How does an antibody grip a surface where greasy side chains lie among acids and bases, mostly on loops? It has to cover the nonpolar groups without stranding the charged ones away from water. That is the problem posed by this site on an MmcQ/YjbR family DNA-binding protein from Actinomycetes.

Target sequence: MSAAGDRLQDTARKTALSLPDVSHSRPFTPRLDVYKVADKVFLIVTDDPDEQIITVKCEPEHARALERGYASITPGRYLDKRHWISLGPGRGITKQLINDAVEHSYDLVVDG

Starting antibody Fv: VH: QVQLVQSGAEVRKPGASVKVSCKASGDTFSDQIYSWVRQAPGQGLEWMGSILPRFGDTAYAQKFQGRVTITADESTSTAYMELSSLRSEDTAIYYCARFDMADEVFDSWGKGTLVTVSS VL: DIQMTQSPSTLSASIGDRVTITCRASEGISSILAWYQQKPGKAPKLLIYKADTLESGAPSRFSGSGSGTDFTLTISSLQPDDFATYYCQQSNDYPYTFGGGTKLEIK

The two are predicted to dock like this:
């Protein structure tokens, strides 16, 4: 576990919980905290002390751009790799980027 | 696309154990949820349990708790299901399937492994 | 456990018919319900997820509806390829459970 990873995940959780009608649960394993709106997943927080990440929905072209621009952003785990990205702590992974990623994922899920 | 290749048919006597394998390809094995679903002859589908190989975390249906063990070998990209204390009622086709966390469905299935329990 | 009750257990219909299969959950499952098609000797195949969303590649004649406890699968115009058994399945709570199946026979 790292302070940067803790800040990443705390930021994501706080942002998600500030959005309307959000619920979360650990439907399979205590290590995956799954956030939903309208019964659709938009954020997964992975409780792994060795690799602290979040996973969010993202349009495919934007996802590829983020993966090219940030070493800590990779194709999403547990899900369709075209429409999901995973963010770890790292260079350029600011609180604003995390907030924007979570809010964008929420908006994609609500609008779809 | 995930492809799931299961081991061949098995015959066992009551009281024995059986272990069925499911080799995955086409995606990162450790980060997928693999599940076991069985179907007795002429019957419906029954979820037995699931594993997330990266952590080794499992969930089991209570009906099978204590008799089923689901494991994974990351080095061979293979999930396993072992069922002990077999009874004739355990005669079934055992499917492995991938569970998609976003859509909450079994979106890829193996072809199934017939396990026959007879004296 | 959440029990999933399908009806009818067997349905006979003619090519071109509109077919409706129902699924009832013993308690609320929101919209966390899937429909699978299974042909003899084959593994199940996903058709519908989240109650009403058609899986990529599935024929557009299939549709789903419902939320809470009552769900339906509809085939708007039955085709020969639709001869199969259909299962609903909930992922709202452990254990994940399936309906008993509806065998669709073509007259």
């Amino acid at each position: 576990m790292s302070a940067a990873g803790d800040r990443l995940q705390d930021t994501a959780r706080k942002t998600a919980l500030s959005l309307p009608d959000v619920s979360h649960s650990r439907p399979f394993t205590p290590r995956l905290d799954v956030y939903k709106v309208a019964d659709k997943v938009f954020l997964i927080v992975t409780d792994d002390p060795d690799e602290q990440i979040i996973t969010v929905k993202c349009e495919p072209e934007h996802a590829r751009a983020l993966e090219r621009g940030y070493a800590s952003i990779t194709p999403g785990r547990y899900l369709d790799k075209r429409h999901w990205i995973s963010l770890g702590p790292g260079r350029g992974i600011t609180k604003q980027l995390i907030n924007d990623a979570v809010e964008h994922s929420y908006d994609l899920v609500v609008d779809g | 696309q995930v492809q799931l290749v299961q081991s061949g048919a098995e015959v066992r006597k009551p009281g024995a154990s059986v272990k069925v394998s499911c080799k995955a390809s086409g995606d990162t094995f450790s980060d997928q949820i693999y599940s076991w679903v069985r179907q007795a002859p002429g019957q419906g589908l029954e979820w037995m349990g699931s594993i997330l190989p990266r952590f080794g975390d499992t969930a089991y249906a209570q009906k099978f708790q204590g008799r089923v063990t689901i494991t994974a070998d990351e080095s061979t990209s293979t999930a396993y299901m072992e069922l002990s204390s077999l009874r004739s009622e355990d005669t079934a086709i055992y499917y492995c399937a991938r569970f998609d966390m976003a859509d909450e469905v079994f979106d890829s299935w193996g072809k199934g492994t017939l396990v026959t329990v007879s004296s | 456990d959440i029990q999933m009750t399908q009806s009818p257990s067997t349905l006979s219909a003619s090519i071109g018919d509109r077919v409706t299969i129902t699924c009832r959950a013993s308690e609320g499952i929101s919209s966390i319900l899937a429909w699978y098609q299974q042909k003899p000797g084959k593994a199940p195949k996903l058709l519908i997820y989240k109650a009403d969303t058609l899986e990529s590649g599935a024929p557009s004649r299939f549709s789903g509806s419902g939320s809470g406890t009552d769900f339906t699968l509809t085939i708007s115009s039955l085709q020969p390829d639709d001869f199969a058994t259909y299962y609903c399945q909930q992922s709202n709570d452990y254990p994940y459970t399936f309906g008993g199946g509806t065998k669709l026979e073509i007259k």

All structures and binding outcomes here come from computation, not measurement. Numbering is sequential along each chain rather than by an antibody scheme. Each candidate is made from, and compared with, the best design so far.

Candidate 1 makes the swaps heavy-chain D31L and light-chain Y96T. The aspartate lies against target R77 and Y78, forming a salt bridge with R77, while the tyrosine grazes target P27. Would binding be worse or better?

Prediction: Far worse. No reliable pose emerges, so the new contacts are unknown. Losing the salt bridge may matter, but either swap could be responsible.

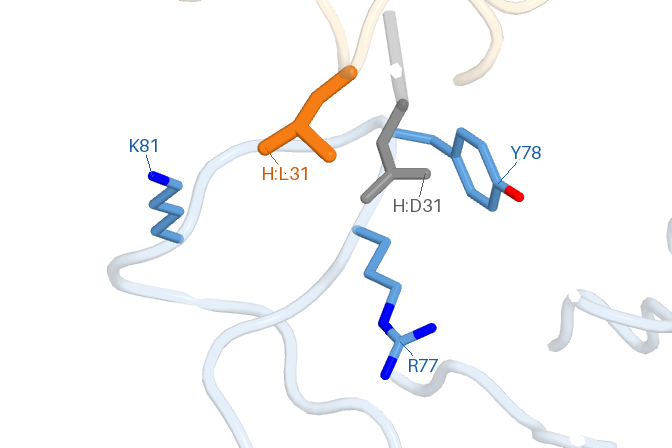
Heavy-chain D31L near target R77, Y78 and K81, with the old side chain gray, the new one orange and target residues blue. Each close-up shows one of several predicted models, with close polar atoms joined by dashes; some don't hold up in repeat predictions, and the text doesn't count them.

Candidate 2 carries heavy-chain R54D and light-chain S31Y. The arginine pairs with target E51 but sits near the positive target R77; the serine hydrogen-bonds to target D39. Do these swaps hurt binding?

Prediction: Probably, yes. The aspartate pairs with target R77, and heavy-chain D31 gains a salt bridge to target K81, but the tyrosine finds no steady partner. The lost bonds may outweigh the new ones.

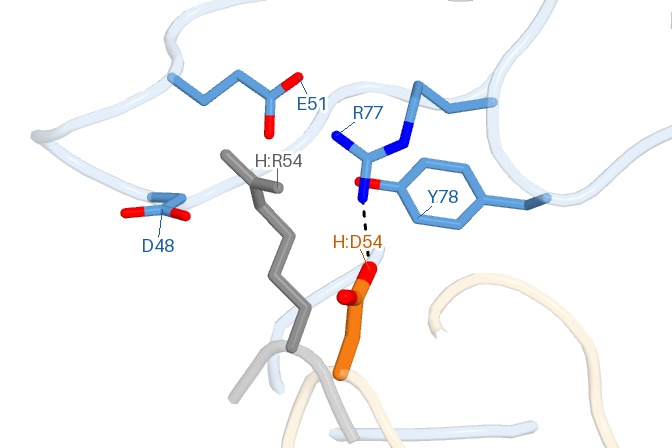
Heavy-chain R54D near target D48, E51, R77 and Y78.

Candidate 3 introduces heavy-chain A59V and M101V. The alanine touches target F28, and the methionine target L32 and Y78. What happens to affinity?

Prediction: It holds about steady, and neither swap is kept. Heavy-chain V101 meets target F28, Y78 and L79 and bonds backbone to backbone with Y78. However, heavy-chain V59 only brushes target F28, and other contacts with target F28 and T29 disappear. Gains and losses plausibly cancel.

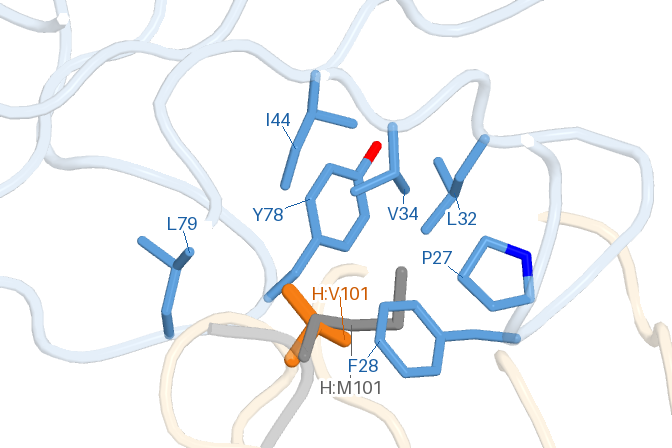
Heavy-chain M101V among target F28, L32, Y78 and L79.

Candidate 4 combines heavy-chain D57S and A59G with light-chain Y94L. The aspartate bonds to target T29 and R31, the alanine touches target F28, and the tyrosine rests on target P27 and F28, hydrogen-bonding to the latter's backbone. Is the effect on affinity positive, negative or null?

Prediction: Positive, making this the best design so far. The serine keeps the hydrogen bond to target T29, the glycine makes no lasting contact, and the leucine skims target P27. Heavy-chain F55 now reaches target L32. Smaller side chains may let the loops settle, though the contacts do not clearly explain the gain.

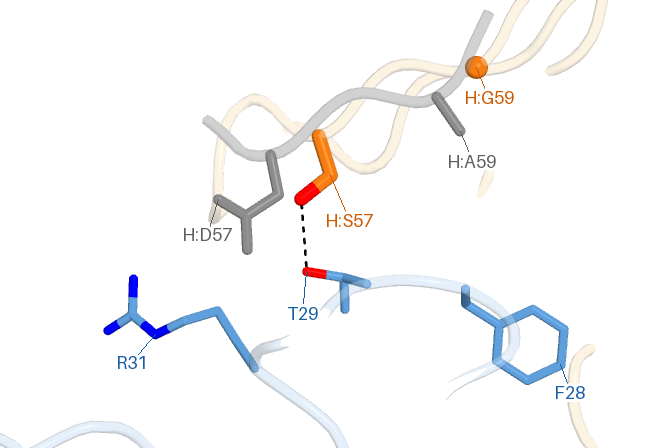
Heavy-chain D57S and A59G near target F28, T29 and R31.

Candidate 5 tries heavy-chain L52R and S57Y. The leucine lightly touches target T29 and L32, and the serine hydrogen-bonds to T29. Would the antibody bind worse or better?

Prediction: Far worse, with no dependable pose. A charge beside nonpolar target residues or a bulky ring in the serine's place could each disrupt the fit.

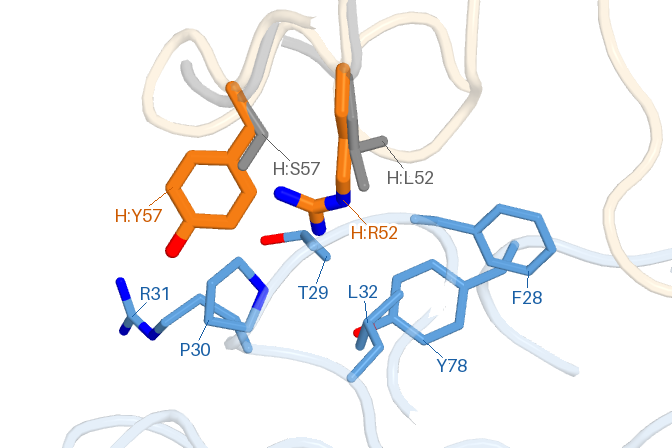
Heavy-chain S57Y and L52R, laid onto the earlier design's pose, near target F28, T29, R31 and L32.

Candidate 6 has heavy-chain D27S with light-chain S30N and I32R. The aspartate grazes target K81, while the serine hydrogen-bonds to target D39 and the isoleucine leans against it. Does binding suffer?

Prediction: Yes, it does. The new serine brushes target D80, and the asparagine touches target D39 without a hydrogen bond. The arginine pairs with that acid but approaches target K36, and light-chain S31 loses a bond to target D39. Repulsion and lost hydrogen bonds may cost more than the salt bridge returns.

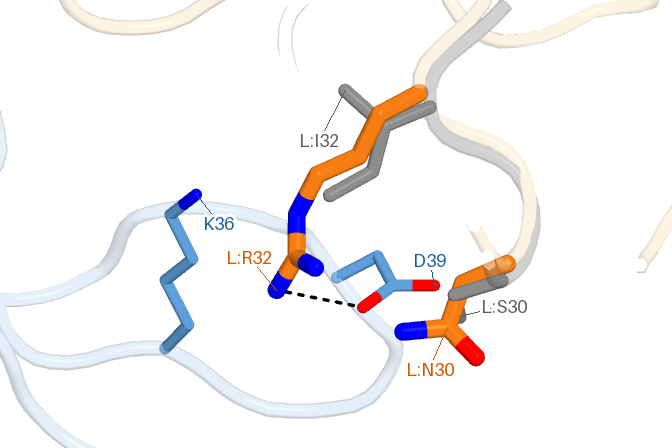
Light-chain I32R and S30N near target K36 and D39.

Candidate 7 brings in heavy-chain D31M and I33W. The aspartate rests against target R77 and Y78, and the isoleucine against target F28. How does affinity respond?

Prediction: It falls sharply. The tryptophan still meets target F28, but the methionine keeps only target R77. Heavy-chain R54 gains a salt bridge to target D48, while light-chain S31 and K50 lose bonds to target D39. The added bulk may unsettle the wider interface.

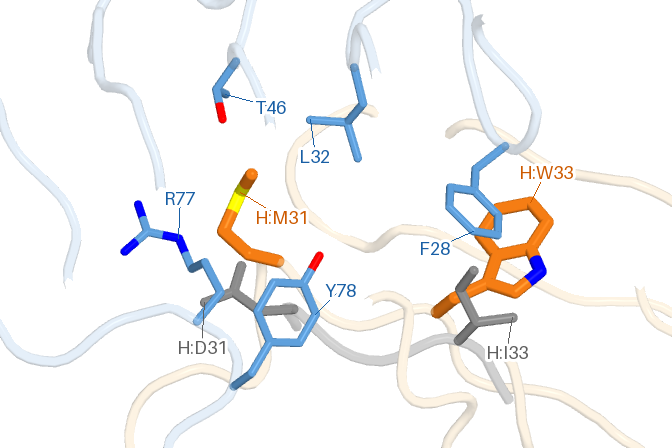
Heavy-chain D31M and I33W near target F28, R77 and Y78.

Candidate 8 pairs heavy-chain F99Y with light-chain S31R. The phenylalanine sits against target F28, and the serine hydrogen-bonds to target D39. Is the effect positive, negative or null?

Prediction: Negative. The tyrosine loses steady contact, and the arginine bonds to the backbone of target A38 instead of D39. Both the aromatic contact and the short polar link may be worth more than what replaces them.

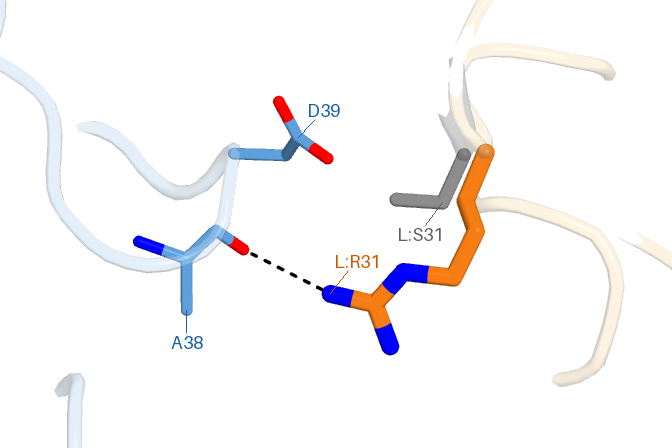
Light-chain S31R near target A38 and D39.

Candidate 9 makes heavy-chain S57Q and E104Y. The serine bonds to target T29, and the glutamate forms a salt bridge with target K36. Would these swaps weaken or strengthen binding?

Prediction: They weaken it greatly. The glutamine lies against target P30, and the tyrosine against target F28, K36 and V41. The pose shifts, and heavy-chain F55 leaves target L32. The extra packing seems a poor substitute for the hydrogen bond and charge pair.

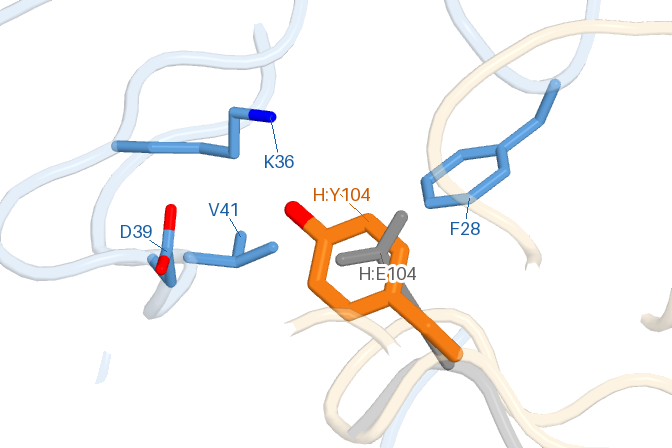
Heavy-chain E104Y near target F28, K36, D39 and V41.

Candidate 10 carries heavy-chain F55R and G59A. The phenylalanine touches target R31 and L32, while the glycine has no steady partner. Do these swaps hurt binding?

Prediction: No, they help, and this becomes the best design so far. The arginine forms salt bridges with target D48 and D50; the restored alanine makes no steady contact. In a shifted pose, heavy-chain L52 settles on target L32 and Y78, and heavy-chain Q32 bonds to the backbone of target Y78, though light-chain S31 loses a bond to target D39. Matching the acidic loop is the likely benefit, but the arginine is not tested alone.

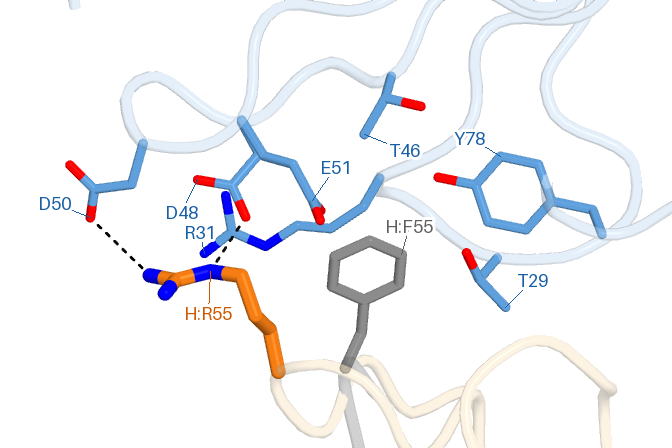
Heavy-chain F55R near target R31, D48, D50 and E51.

Candidate 11 introduces heavy-chain R54K and light-chain I32L. The arginine lies against target R77 despite their like charges, and the isoleucine against target D39. What happens to affinity?

Prediction: It drops steeply. The lysine pairs with target E51 while staying near R77, and the leucine still touches target D39. Heavy-chain D31 and Q32 lose contacts with target Y78, which may explain why such conservative swaps cost so much.

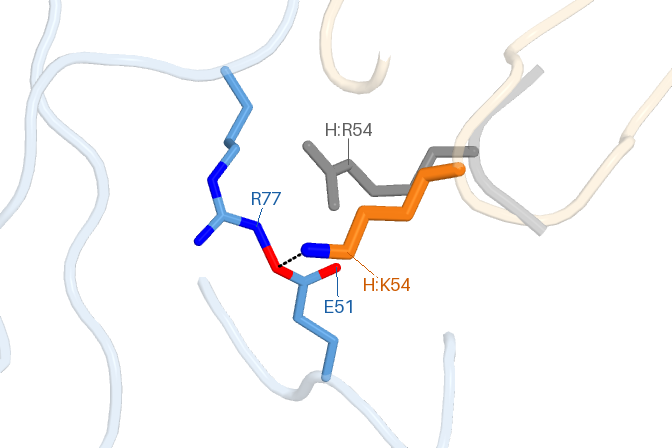
Heavy-chain R54K near target E51 and R77.

Candidate 12 combines heavy-chain T58Y and light-chain I32N. The threonine just reaches target P30, and the isoleucine rests on target D39. Is the effect on affinity positive, negative or null?

Prediction: Strongly negative. The antibody cannot be placed with confidence, so there are no contacts to explain the loss.

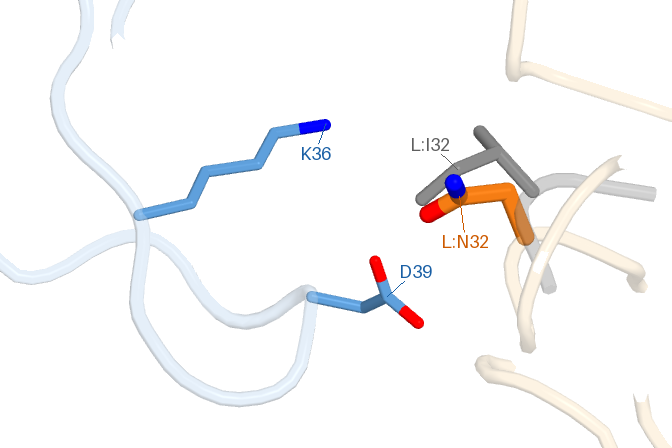
Light-chain I32N near target K36 and D39.

Candidate 13 tries heavy-chain T28Q and S57I. The threonine touches target K81; the serine bonds to target T29 and touches R31. Would binding be worse or better?

Prediction: Much worse. The glutamine has no stable contact, and the isoleucine meets target T29 and R31 without a hydrogen bond. The missing serine hydroxyl and the lost contact with target K81 are both plausible causes.

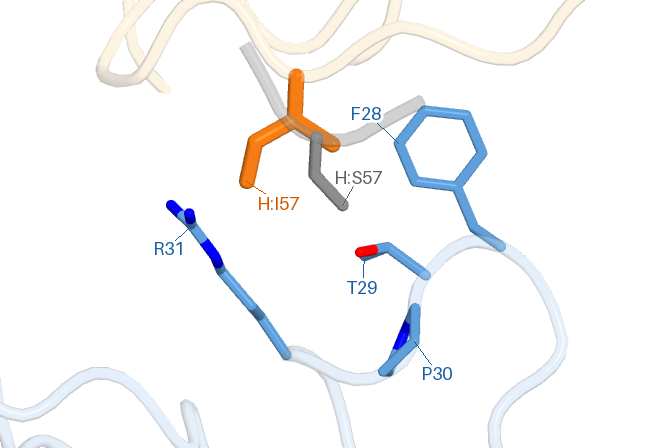
Heavy-chain S57I near target F28, T29, P30 and R31.

Candidate 14 has heavy-chain L52I and R55A with light-chain L94M. The heavy-chain leucine covers target L32 and Y78, the arginine pairs with target D48 and D50, and the light-chain leucine touches target P27. Does binding suffer?

Prediction: Yes, badly. The isoleucine and methionine both reach target F28, and packing grows elsewhere, but the alanine merely grazes target D48. The salt bridges vanish, as do hydrogen bonds to target T29 and Y78. Added nonpolar contact apparently cannot replace these links.

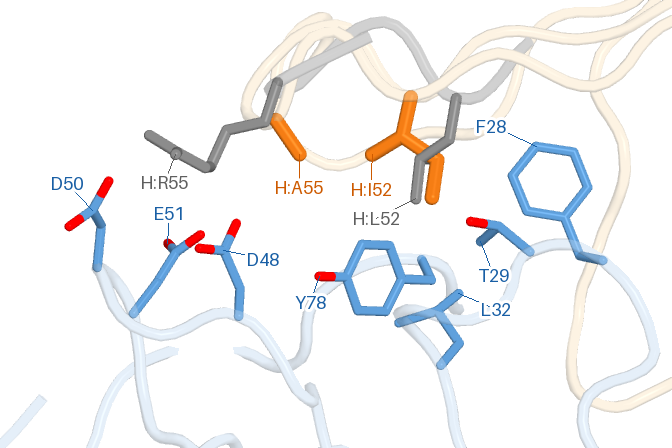
Heavy-chain L52I and R55A near target F28, L32, D48, D50 and Y78.

Candidate 15 makes heavy-chain S57R and A102T. The serine bonds to target T29 and touches R31, while the alanine brushes target L79. What happens to affinity?

Prediction: It falls. The threonine still only brushes target L79. The arginine pairs with target D48 but presses against the positive target R31 and loses the bond to T29, probably an unfavorable trade.

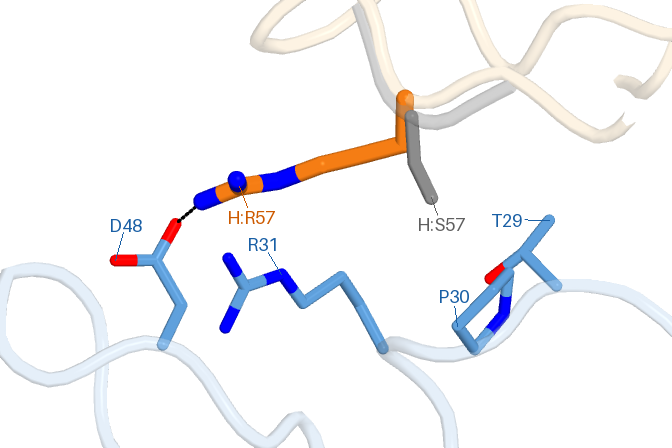
Heavy-chain S57R near target T29, P30, R31 and D48.

Which design is best overall? Candidate 10, which differs from the start by heavy-chain F55R and D57S and light-chain Y94L. It is predicted to bind far better than the starting antibody, with moderate confidence in its modelled interface.

Final sequence: VH: QVQLVQSGAEVRKPGASVKVSCKASGDTFSDQIYSWVRQAPGQGLEWMGSILPRRGSTAYAQKFQGRVTITADESTSTAYMELSSLRSEDTAIYYCARFDMADEVFDSWGKGTLVTVSS VL: DIQMTQSPSTLSASIGDRVTITCRASEGISSILAWYQQKPGKAPKLLIYKADTLESGAPSRFSGSGSGTDFTLTISSLQPDDFATYYCQQSNDLPYTFGGGTKLEIK

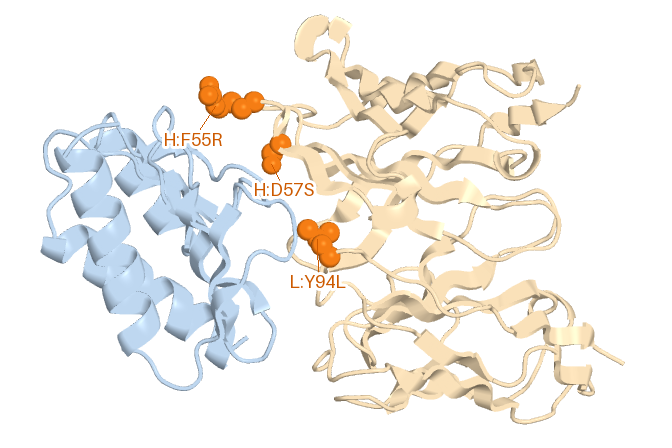
The final complex, with the target pale blue, the binder pale orange and side chains that differ from the start as orange spheres.

What does this target want from a binder? Every candidate changes several residues, so preferences at single positions are inferences. The predictions favor a nonpolar center, with heavy-chain I33, L52, F99 and M101 covering target F28, L32 and Y78. Around it they favor matched charges: heavy-chain R55 against target D48 and D50, and heavy-chain E104 against target K36. Small hydrogen-bonding residues suit the edges, with heavy-chain S57 at target T29 and light-chain S30 and S31 at target D39. Light-chain L94 appears sufficient beside target P27.

The predictions also favor keeping light-chain I32 against target D39, and heavy-chain D31, Q32 and R54 around target R77 and Y78. They argue against larger side chains at heavy-chain position 57, against trading polar links for extra packing, and against new positive charges beside target R31 or K36, even when those charges gain a salt bridge.